# Tuning a nanobody against a bacterial globin

The surface this nanobody covers is mostly helical: a hydrophobic patch bordered by acidic side chains and short loops. It belongs to a globin domain-containing protein from Pseudomonadota.

Target sequence: MIADQIVSCLEQVGDRCKDPTALVYERLFSANPEMKPLFIMDGNDAVKGQMLFQVLDGIIDFVGDRRYAETLFLSELINHDIIGVPPRVFSTFFRTIMETFRDIMGADWTAEFDQAWAQLLSDLDEMIREKAEVA

Starting nanobody: QVQLQESGGGLVQAGGSLRLSCAASGTTRRIISMGWYRQAPGKQREWVAGIIGVGMIHYADFVKGRFTISRDNAKNTVFLQMNSLKPEDTAVYYCNRLSGLSLGPLLPWGKGTQVTVSS

The predicted pose of the binder on its target:
């Protein structure tokens, strides 16, 4: 159920906005300006876009079979912690994605999308909290 | 077990075009996120393009508008139209689900398809 809504949301967002990378990062940095320096070496959006699409793939796996999403996100938590990005920043990133997609969808954002994303963010936050003590 | 099969590579002169195809078999489940990767001799495999659904698309910076990723909406088949090819595009091209942080075994890698661009 949640998986169908998340996938439907991604497809409908893609119909309206082929590459939401700029919108996601603009929202992230507007609300969290302290995060800008973490991306100082990305002179264009290539690395940011690749990272966003990897996260979206991980989200699709997470709501589905969960074959690799936890391992992927744990690897990213560790790598980002080494460069000074604490694990809770991932919760902020996931929420920023949802908010950006909600804005893209506008009036077409359904209660079912809202419920699915709320459940997804809650589940991801629980995963992060349970796993982040390794750091 | 899902099997990936790349095709459409070949030898082409600089400025030429090729169309790559990737078919996934061994599953009835639609694979929502797919991408193309490439590996030149002596280099690490690198991400080229990704597609989620049929509409959400991102390209690596070196593509610079020369390649177009697409997919058959109803099938686990993804394509890469490669135009204005350069010798530095010479590589074995692979498809998989999107994963740029780990090129580990999300799906078993196919054999790839060789693209060779002569000057």
């Amino acid at each position: 159920m949640i998986a169908d809504q998340i996938v439907s949301c991604l497809e409908q967002v893609g119909d309206r906005c082929k590459d939401p990378t700029a919108l996601v990062y603009e929202r992230l940095f507007s609300a969290n300006p302290e995060m800008k320096p973490l991306f100082i070496m990305d002179g264009n959006d290539a690395v940011k876009g690749q990272m966003l699409f990897q996260v979206l793939d991980g989200i699709i796996d997470f709501v589905g079979d969960r074959r690799y999403a936890e391992t992927l996100f744990l690897s990213e938590l560790i790598n980002h912690d080494i460069i000074g990005v604490p694990p809770r920043v991932f919760s902020t990133f996931f929420r920023t994605i949802m908010e950006t997609f909600r804005d893209i969808m506008g009036a077409d954002w359904t209660a079912e999308f809202d419920q699915a994303w709320a459940q997804l963010l809650s589940d991801l936050d629980e995963m992060i909290r349970e796993k982040a003590e390794v750091a | 077990q899902v099997q990936l099969q790349e095709s459409g590579g070949g030898l082409v002169q600089a400025g030429g075009s090729l169309r790559l195809s990737c078919a996934a078999s061994g599953t009835t489940r639609r694979i929502i996120s797919m991408g193309w990767y490439r590996q030149a001799p002596g280099k690490q495999r690198e991400w080229v393009a990704g597609i989620i659904g049929v509409g959400m698309i991102h390209y690596a910076d070196f593509v610079k508008g020369r390649f177009t990723i697409s997919r058959d909406n109803a099938k686990n088949t993804v394509f890469l139209q490669m135009n204005s090819l350069k010798p530095e595009d010479t590589a074995v091209y692979y498809c998989n689900r999107l994963s740029g942080l780990s090129l580990g075994p999300l799906l078993p890698w196919g054999k790839g398809t060789q693209v060779t661009v002569s000057s």

Residues are numbered sequentially along each chain, not by an antibody scheme. The structures, and whether each mutation raises, lowers or preserves binding, are computed rather than measured.

At the start, the nanobody's CDR2 residues I52, M56 and H58 cover the patch around target L10 and F53. Its R29 and R30 in CDR1, and R97 in CDR3, form salt bridges with the acidic border. Each design mutates the best sequence so far, called the template.

## 1. R97->M/L106->P

As a result of R97->M/L106->P, much of the predicted affinity is lost. R97 pairs with target D57 and D61, which neutral methionine cannot do, while L106 only grazes target Y68. The variant has no reliable pose, so lost charge pairing and a proline-distorted CDR3 both remain possible causes.

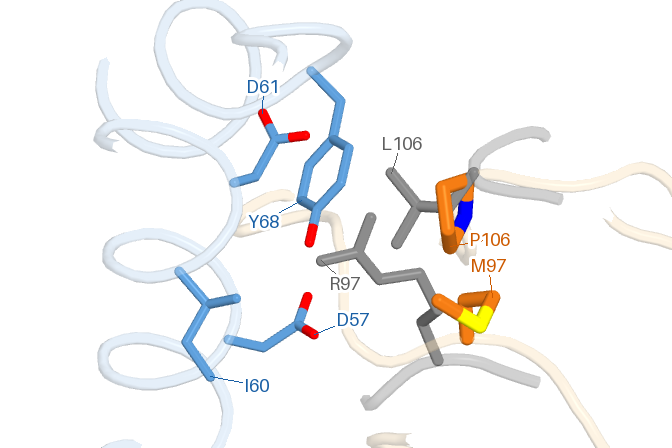
R97->M/L106->P laid onto the template's pose, with old side chains gray, new ones orange, and target D57, I60, D61 and Y68 blue. Throughout, dashed lines are the polar contacts of just the one model drawn; the description keeps to bonds found in a majority of the models.

## 2. I57->V/H58->K

Our model estimates that I57->V/H58->K greatly diminishes binding, leaving the pose uncertain. I57 hydrogen-bonds to target K18 backbone to backbone, which valine could also do. H58 is the likelier loss: its ring hydrogen-bonds to target D19 and lies against G49 and F53, a fit that flexible lysine may not reproduce.

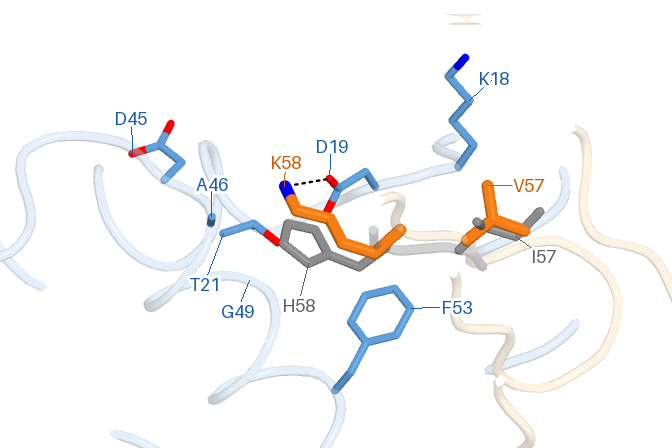
I57->V/H58->K near target K18, D19, G49 and F53.

## 3. R29->M/G53->A/L107->F

The prediction for R29->M/G53->A/L107->F is reduced affinity. None of the new residues holds a steady contact, and R29's salt bridge to target D65 disappears. The nanobody shifts, bringing its V54 onto the surface, but R30 leaves target E11 and I32 leaves target V7 and I60.

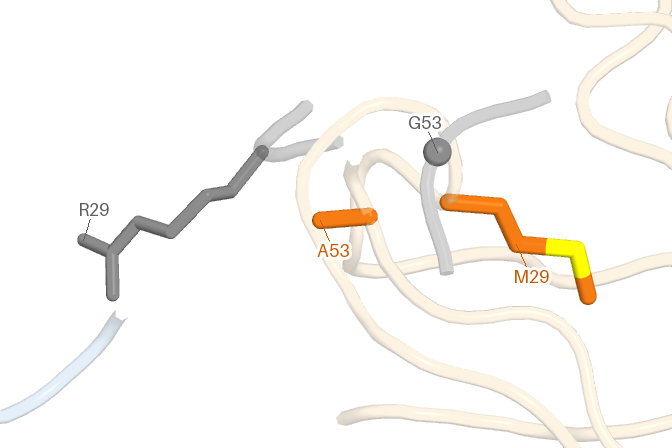
R29->M and G53->A, with the old binder laid onto the new pose.

## 4. R29->T/I52->F

Versus the template, R29->T/I52->F is predicted to be a far weaker binder, with no dependable pose. I52 nestles among target L10, F53 and L56, where a phenyl ring may be too bulky. Threonine also gives up the charge that pairs with target D65.

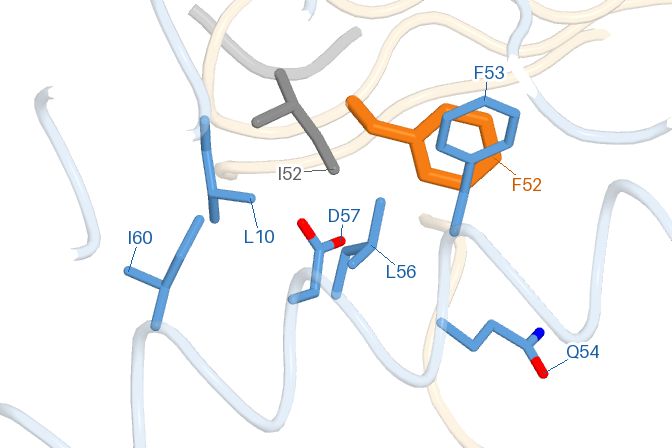
I52->F among target L10, F53, L56 and I60.

## 5. I32->T/L106->I

When I32->T/L106->I is applied, modelled binding weakens sharply. I32 rests on target V7 and I60, hydrophobic partners that probably suit a smaller, polar threonine poorly. With no trustworthy pose, an effect from binder position 106 cannot be excluded.

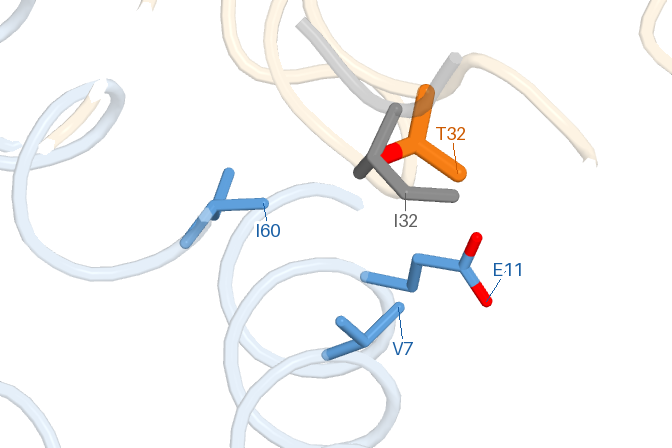
I32->T laid onto the template's pose, beside target V7, E11 and I60.

## 6. G55->S/G104->E

G55->S/G104->E gives a better predicted binder, which becomes the template. G55 only brushes the target, whereas serine sits against target G14 and D15 and hydrogen-bonds to D15. Nearby, I57 settles against target K18. The binder's E104 makes no lasting contact, so serine is the likelier contributor, though it is not tested alone.

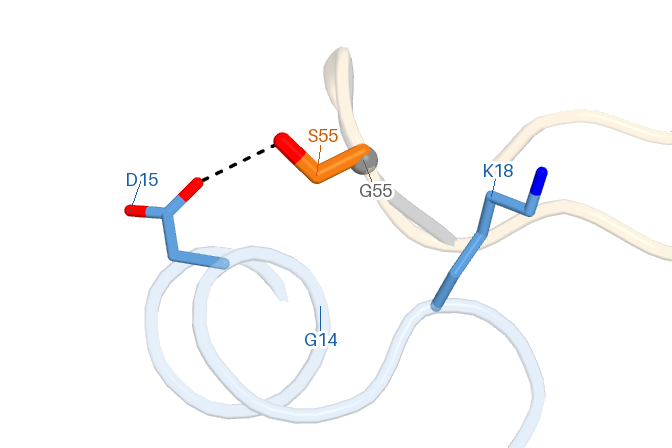
G55->S beside target G14, D15 and K18.

## 7. G53->S/L106->M

As a result of G53->S/L106->M, computed affinity falls steeply. S53 gains a hydrogen bond to target E11, but S55 trades its bond to target D15 for one to the E11 backbone. M106 also drops the leucine's contact with target Y68. A new hydrogen bond need not pay for what changes around it.

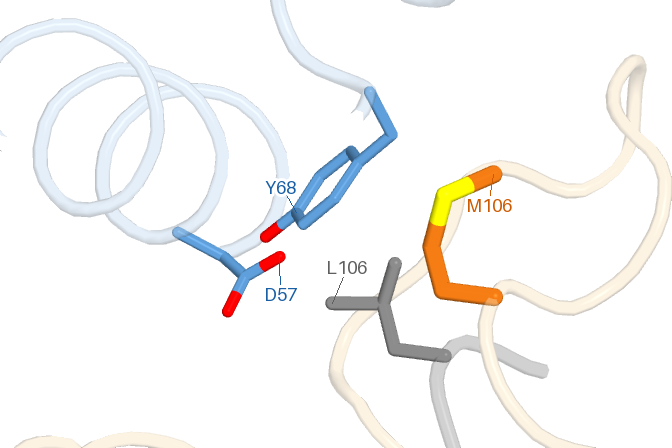
L106->M near target D57 and Y68.

## 8. S55->D/M56->V

Our model estimates that S55->D/M56->V severely weakens binding. No convincing pose emerges, but the old contacts suggest why. Aspartate would place a negative charge beside target D15, and short, branched valine probably cannot fill M56's space among target L10, V13, G14, P20 and F53.

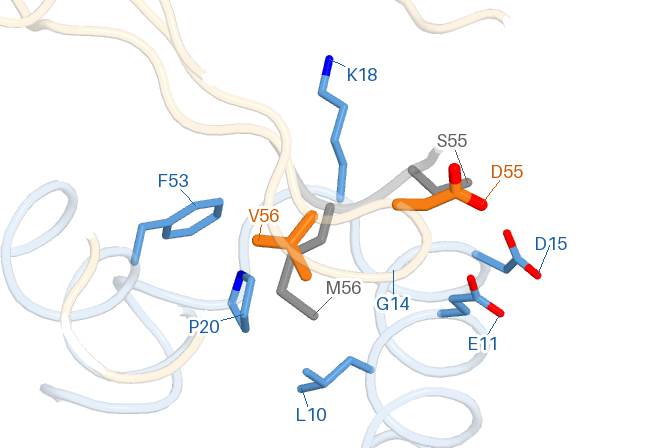
S55->D/M56->V laid onto the template's pose, near target L10, G14, D15, P20 and F53.

## 9. R29->S/M56->L/L101->P

R29->S/M56->L/L101->P is predicted to be roughly affinity-neutral. L56 keeps methionine's partners except target V13, suggesting that leucine is long enough for this patch. The other sites have little to lose: R29 has no stable contact in this template, and L101 only skims target Q54 and E76.

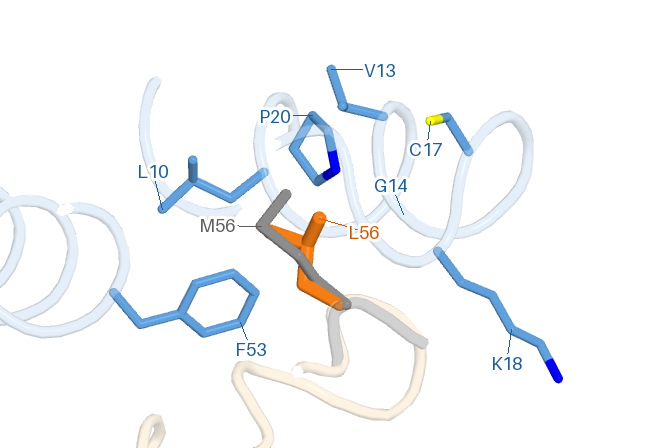
M56->L among target L10, V13, G14, P20 and F53.

## 10. R29->S/L98->F

Versus the template, R29->S/L98->F is expected to be the stronger binder, and both mutations carry forward. F98 retains target F53 and D57 and adds Q54, with a backbone hydrogen bond. Elsewhere in CDR3, S99 bonds to target D57 and L103 meets target Y68. S29 hardly reaches target D65, so the gain may come from a better-seated CDR3.

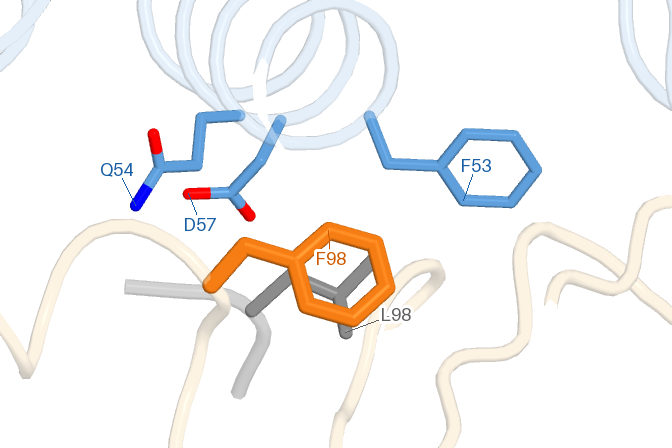
L98->F against target F53, Q54 and D57.

## 11. V54->N/P105->D

When V54->N/P105->D is applied, binding is predicted to strengthen, making this the new template. V54 has no steady partner, while N54 forms a backbone hydrogen bond with target E11. D105 finds no regular contact, but S99 adds a backbone bond to target D57, perhaps because removing proline lets the loop relax.

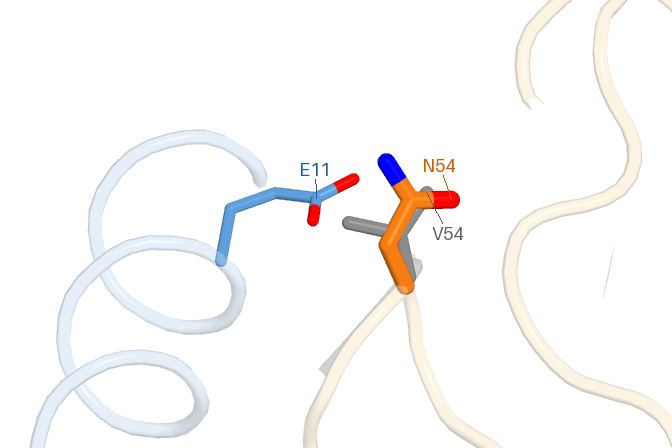
V54->N beside target E11.

## 12. H58->R/F98->R

H58->R/F98->R yields a worse predicted binder. R58 forms a salt bridge with target D19 but loses G49, and R98 leaves target F53 and Q54 for Y68. Even with another salt bridge, from D105 to target R67, charge pairing seems a poor exchange for the rings' packing.

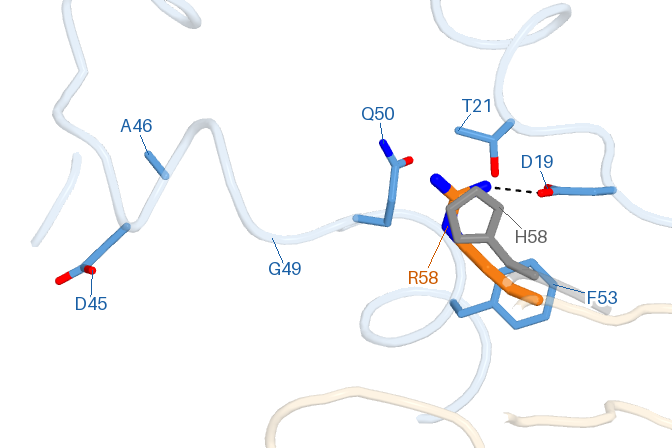
H58->R near target D19, G49 and F53.

## 13. H58->F/S102->T

With H58->F/S102->T, predicted affinity is essentially neither gained nor lost. F58 gives up the hydrogen bond to target D19 but spreads onto P20, L52 and L56, while T102 bonds to target E76. The binder's M56 and F98 both lose target F53, so gains and losses may cancel.

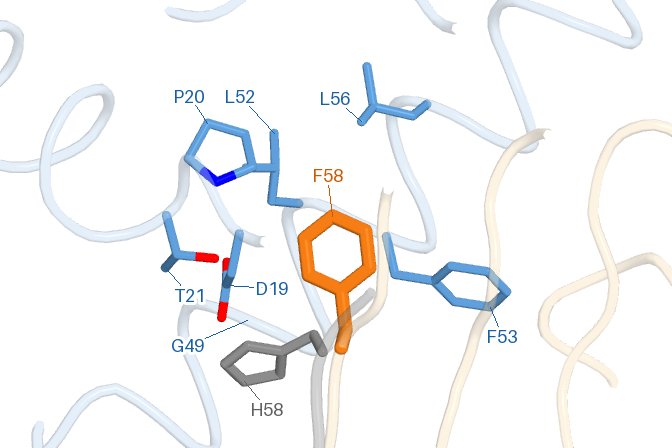
H58->F among target D19, P20, L52, F53 and L56.

## 14. R30->G/S99->Y/L103->R

Our model estimates that R30->G/S99->Y/L103->R drastically reduces binding. Each mutation removes an interaction. G30 cannot bridge to target E11, Y99 loses serine's hydrogen bonds to target D57, and R103 abandons leucine's seat on target Y68, T71, L72 and E76. Their shares of the damage cannot be separated.

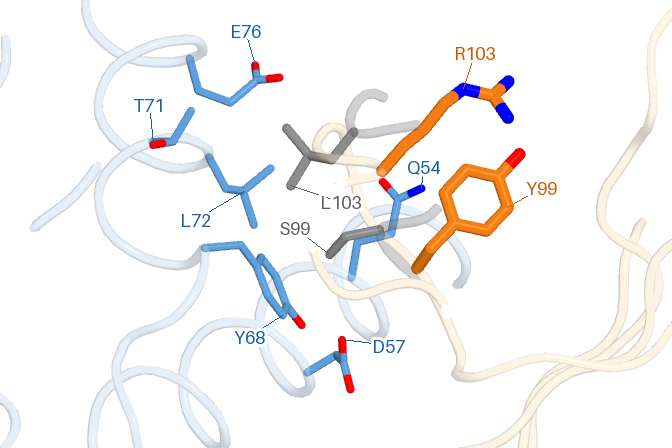
S99->Y and L103->R near target D57, Y68, T71, L72 and E76.

## 15. L106->W/L107->F

The computed verdict on L106->W/L107->F is little change in affinity. W106 lies against target R67 and Y68 but lacks the earlier backbone bond to R67, and F107 loses contact with target Y68. Larger aromatics bring no apparent benefit at this end of CDR3.

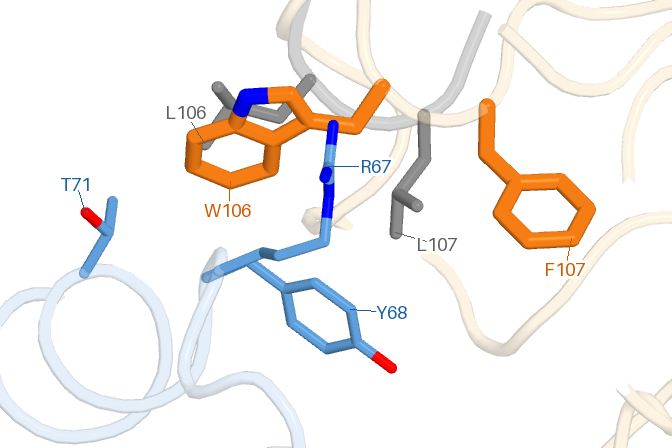
L106->W/L107->F near target R67, Y68 and T71.

## 16. G53->K/S55->Y

Versus the template, G53->K/S55->Y is modelled as a much weaker binder. K53 finds no stable partner despite the acidic surface nearby, and Y55 exchanges the hydrogen bond to target D15 for contact with L10 and E11. The pose moves and R30's bridge to target E11 breaks, suggesting that this turn has little room for bulk.

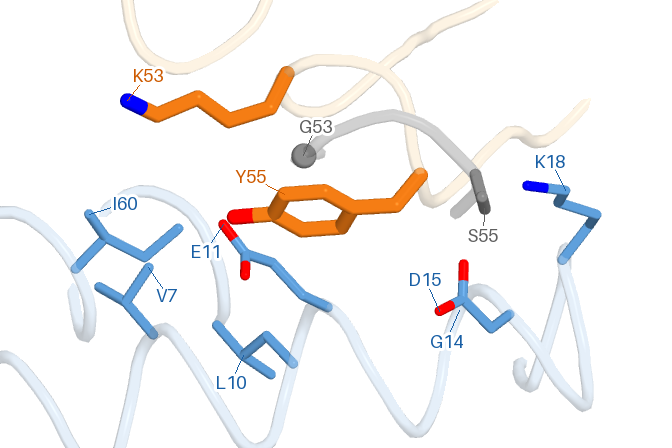
G53->K/S55->Y near target L10, E11, G14 and D15.

## 17. F98->L/S102->R/L107->V

When F98->L/S102->R/L107->V is applied, binding is expected to tighten, and the design becomes the template. S102 simply touches target E76, whereas the longer, positive arginine forms a salt bridge with it, hydrogen-bonds to Q54 and lies along L72. L98 keeps target F53 and D57, V107 keeps target Y68, and R97 regains its bridge to target D61. R102 plausibly helps, but no design isolates it.

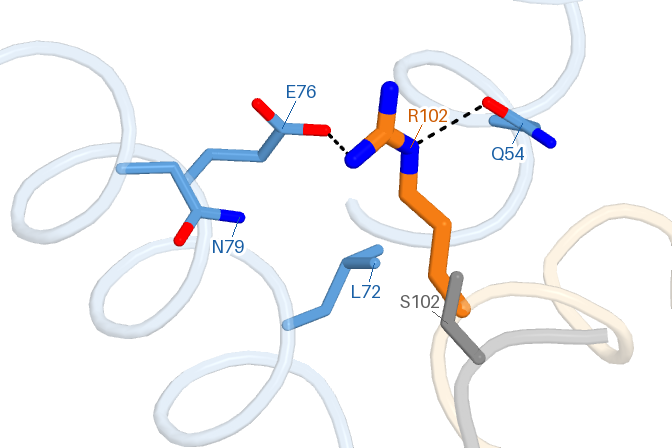
S102->R beside target Q54, L72, E76 and N79.

## 18. I52->V/I57->L

I52->V/I57->L brings no clear change in predicted binding, so the template stays. V52 still reaches target L10, F53 and L56. L57 stops packing against target K18 but preserves the hydrogen bond between their backbones.

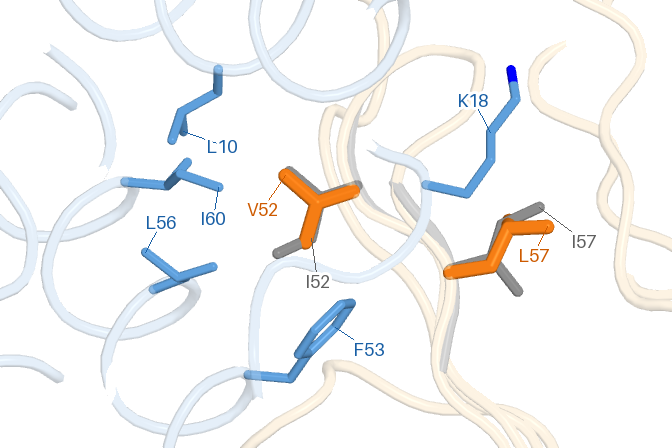
I52->V/I57->L near target L10, K18, F53 and L56.

## What this target wants

Design 17 is the best overall and is predicted to bind far better than the start, with a confidently modelled interface. It carries R29->S/V54->N/G55->S/S102->R/G104->E/P105->D/L107->V, with position 98 back at leucine.

Final nanobody: QVQLQESGGGLVQAGGSLRLSCAASGTTSRIISMGWYRQAPGKQREWVAGIIGNSMIHYADFVKGRFTISRDNAKNTVFLQMNSLKPEDTAVYYCNRLSGLRLEDLVPWGKGTQVTVSS

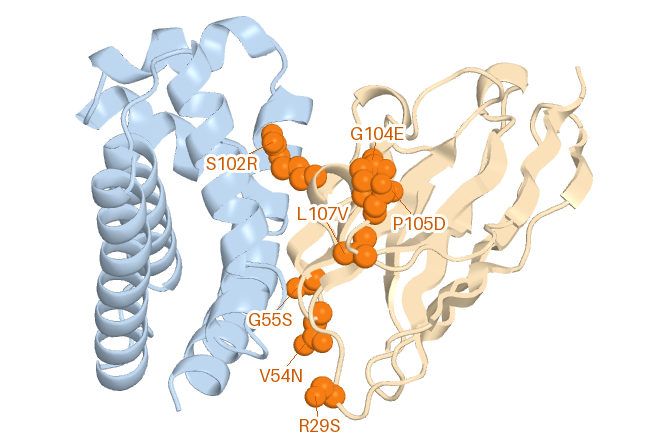
The final complex, with the target pale blue, the binder pale orange and side chains that differ from the start as orange spheres.

The predictions favor moderately sized hydrophobic residues over the target's V7, L10, F53 and I60 patch. On the binder, that means isoleucine at 32, isoleucine or valine at 52, methionine or leucine at 56, and leucine or phenylalanine at 98. Position 58 does best with a ring, either histidine or phenylalanine.

Around that core, they favor partners for the acidic border: R30 for target E11, R97 for target D57 and D61, and R102 for target E76. Small serines at 55 and 99 supply hydrogen bonds to target D15 and D57, while L103 covers target Y68 and L72.

Because the mutations come in groups, the warnings are inferences. Designs fare worse when they replace the binder's G53, put bulky rings at 52, 55 or 99, place an acid beside target D15, or bring positive charge to 58, 98 or 103. Positive side chains seem to help where they reach a target acid without displacing a residue that already packs well.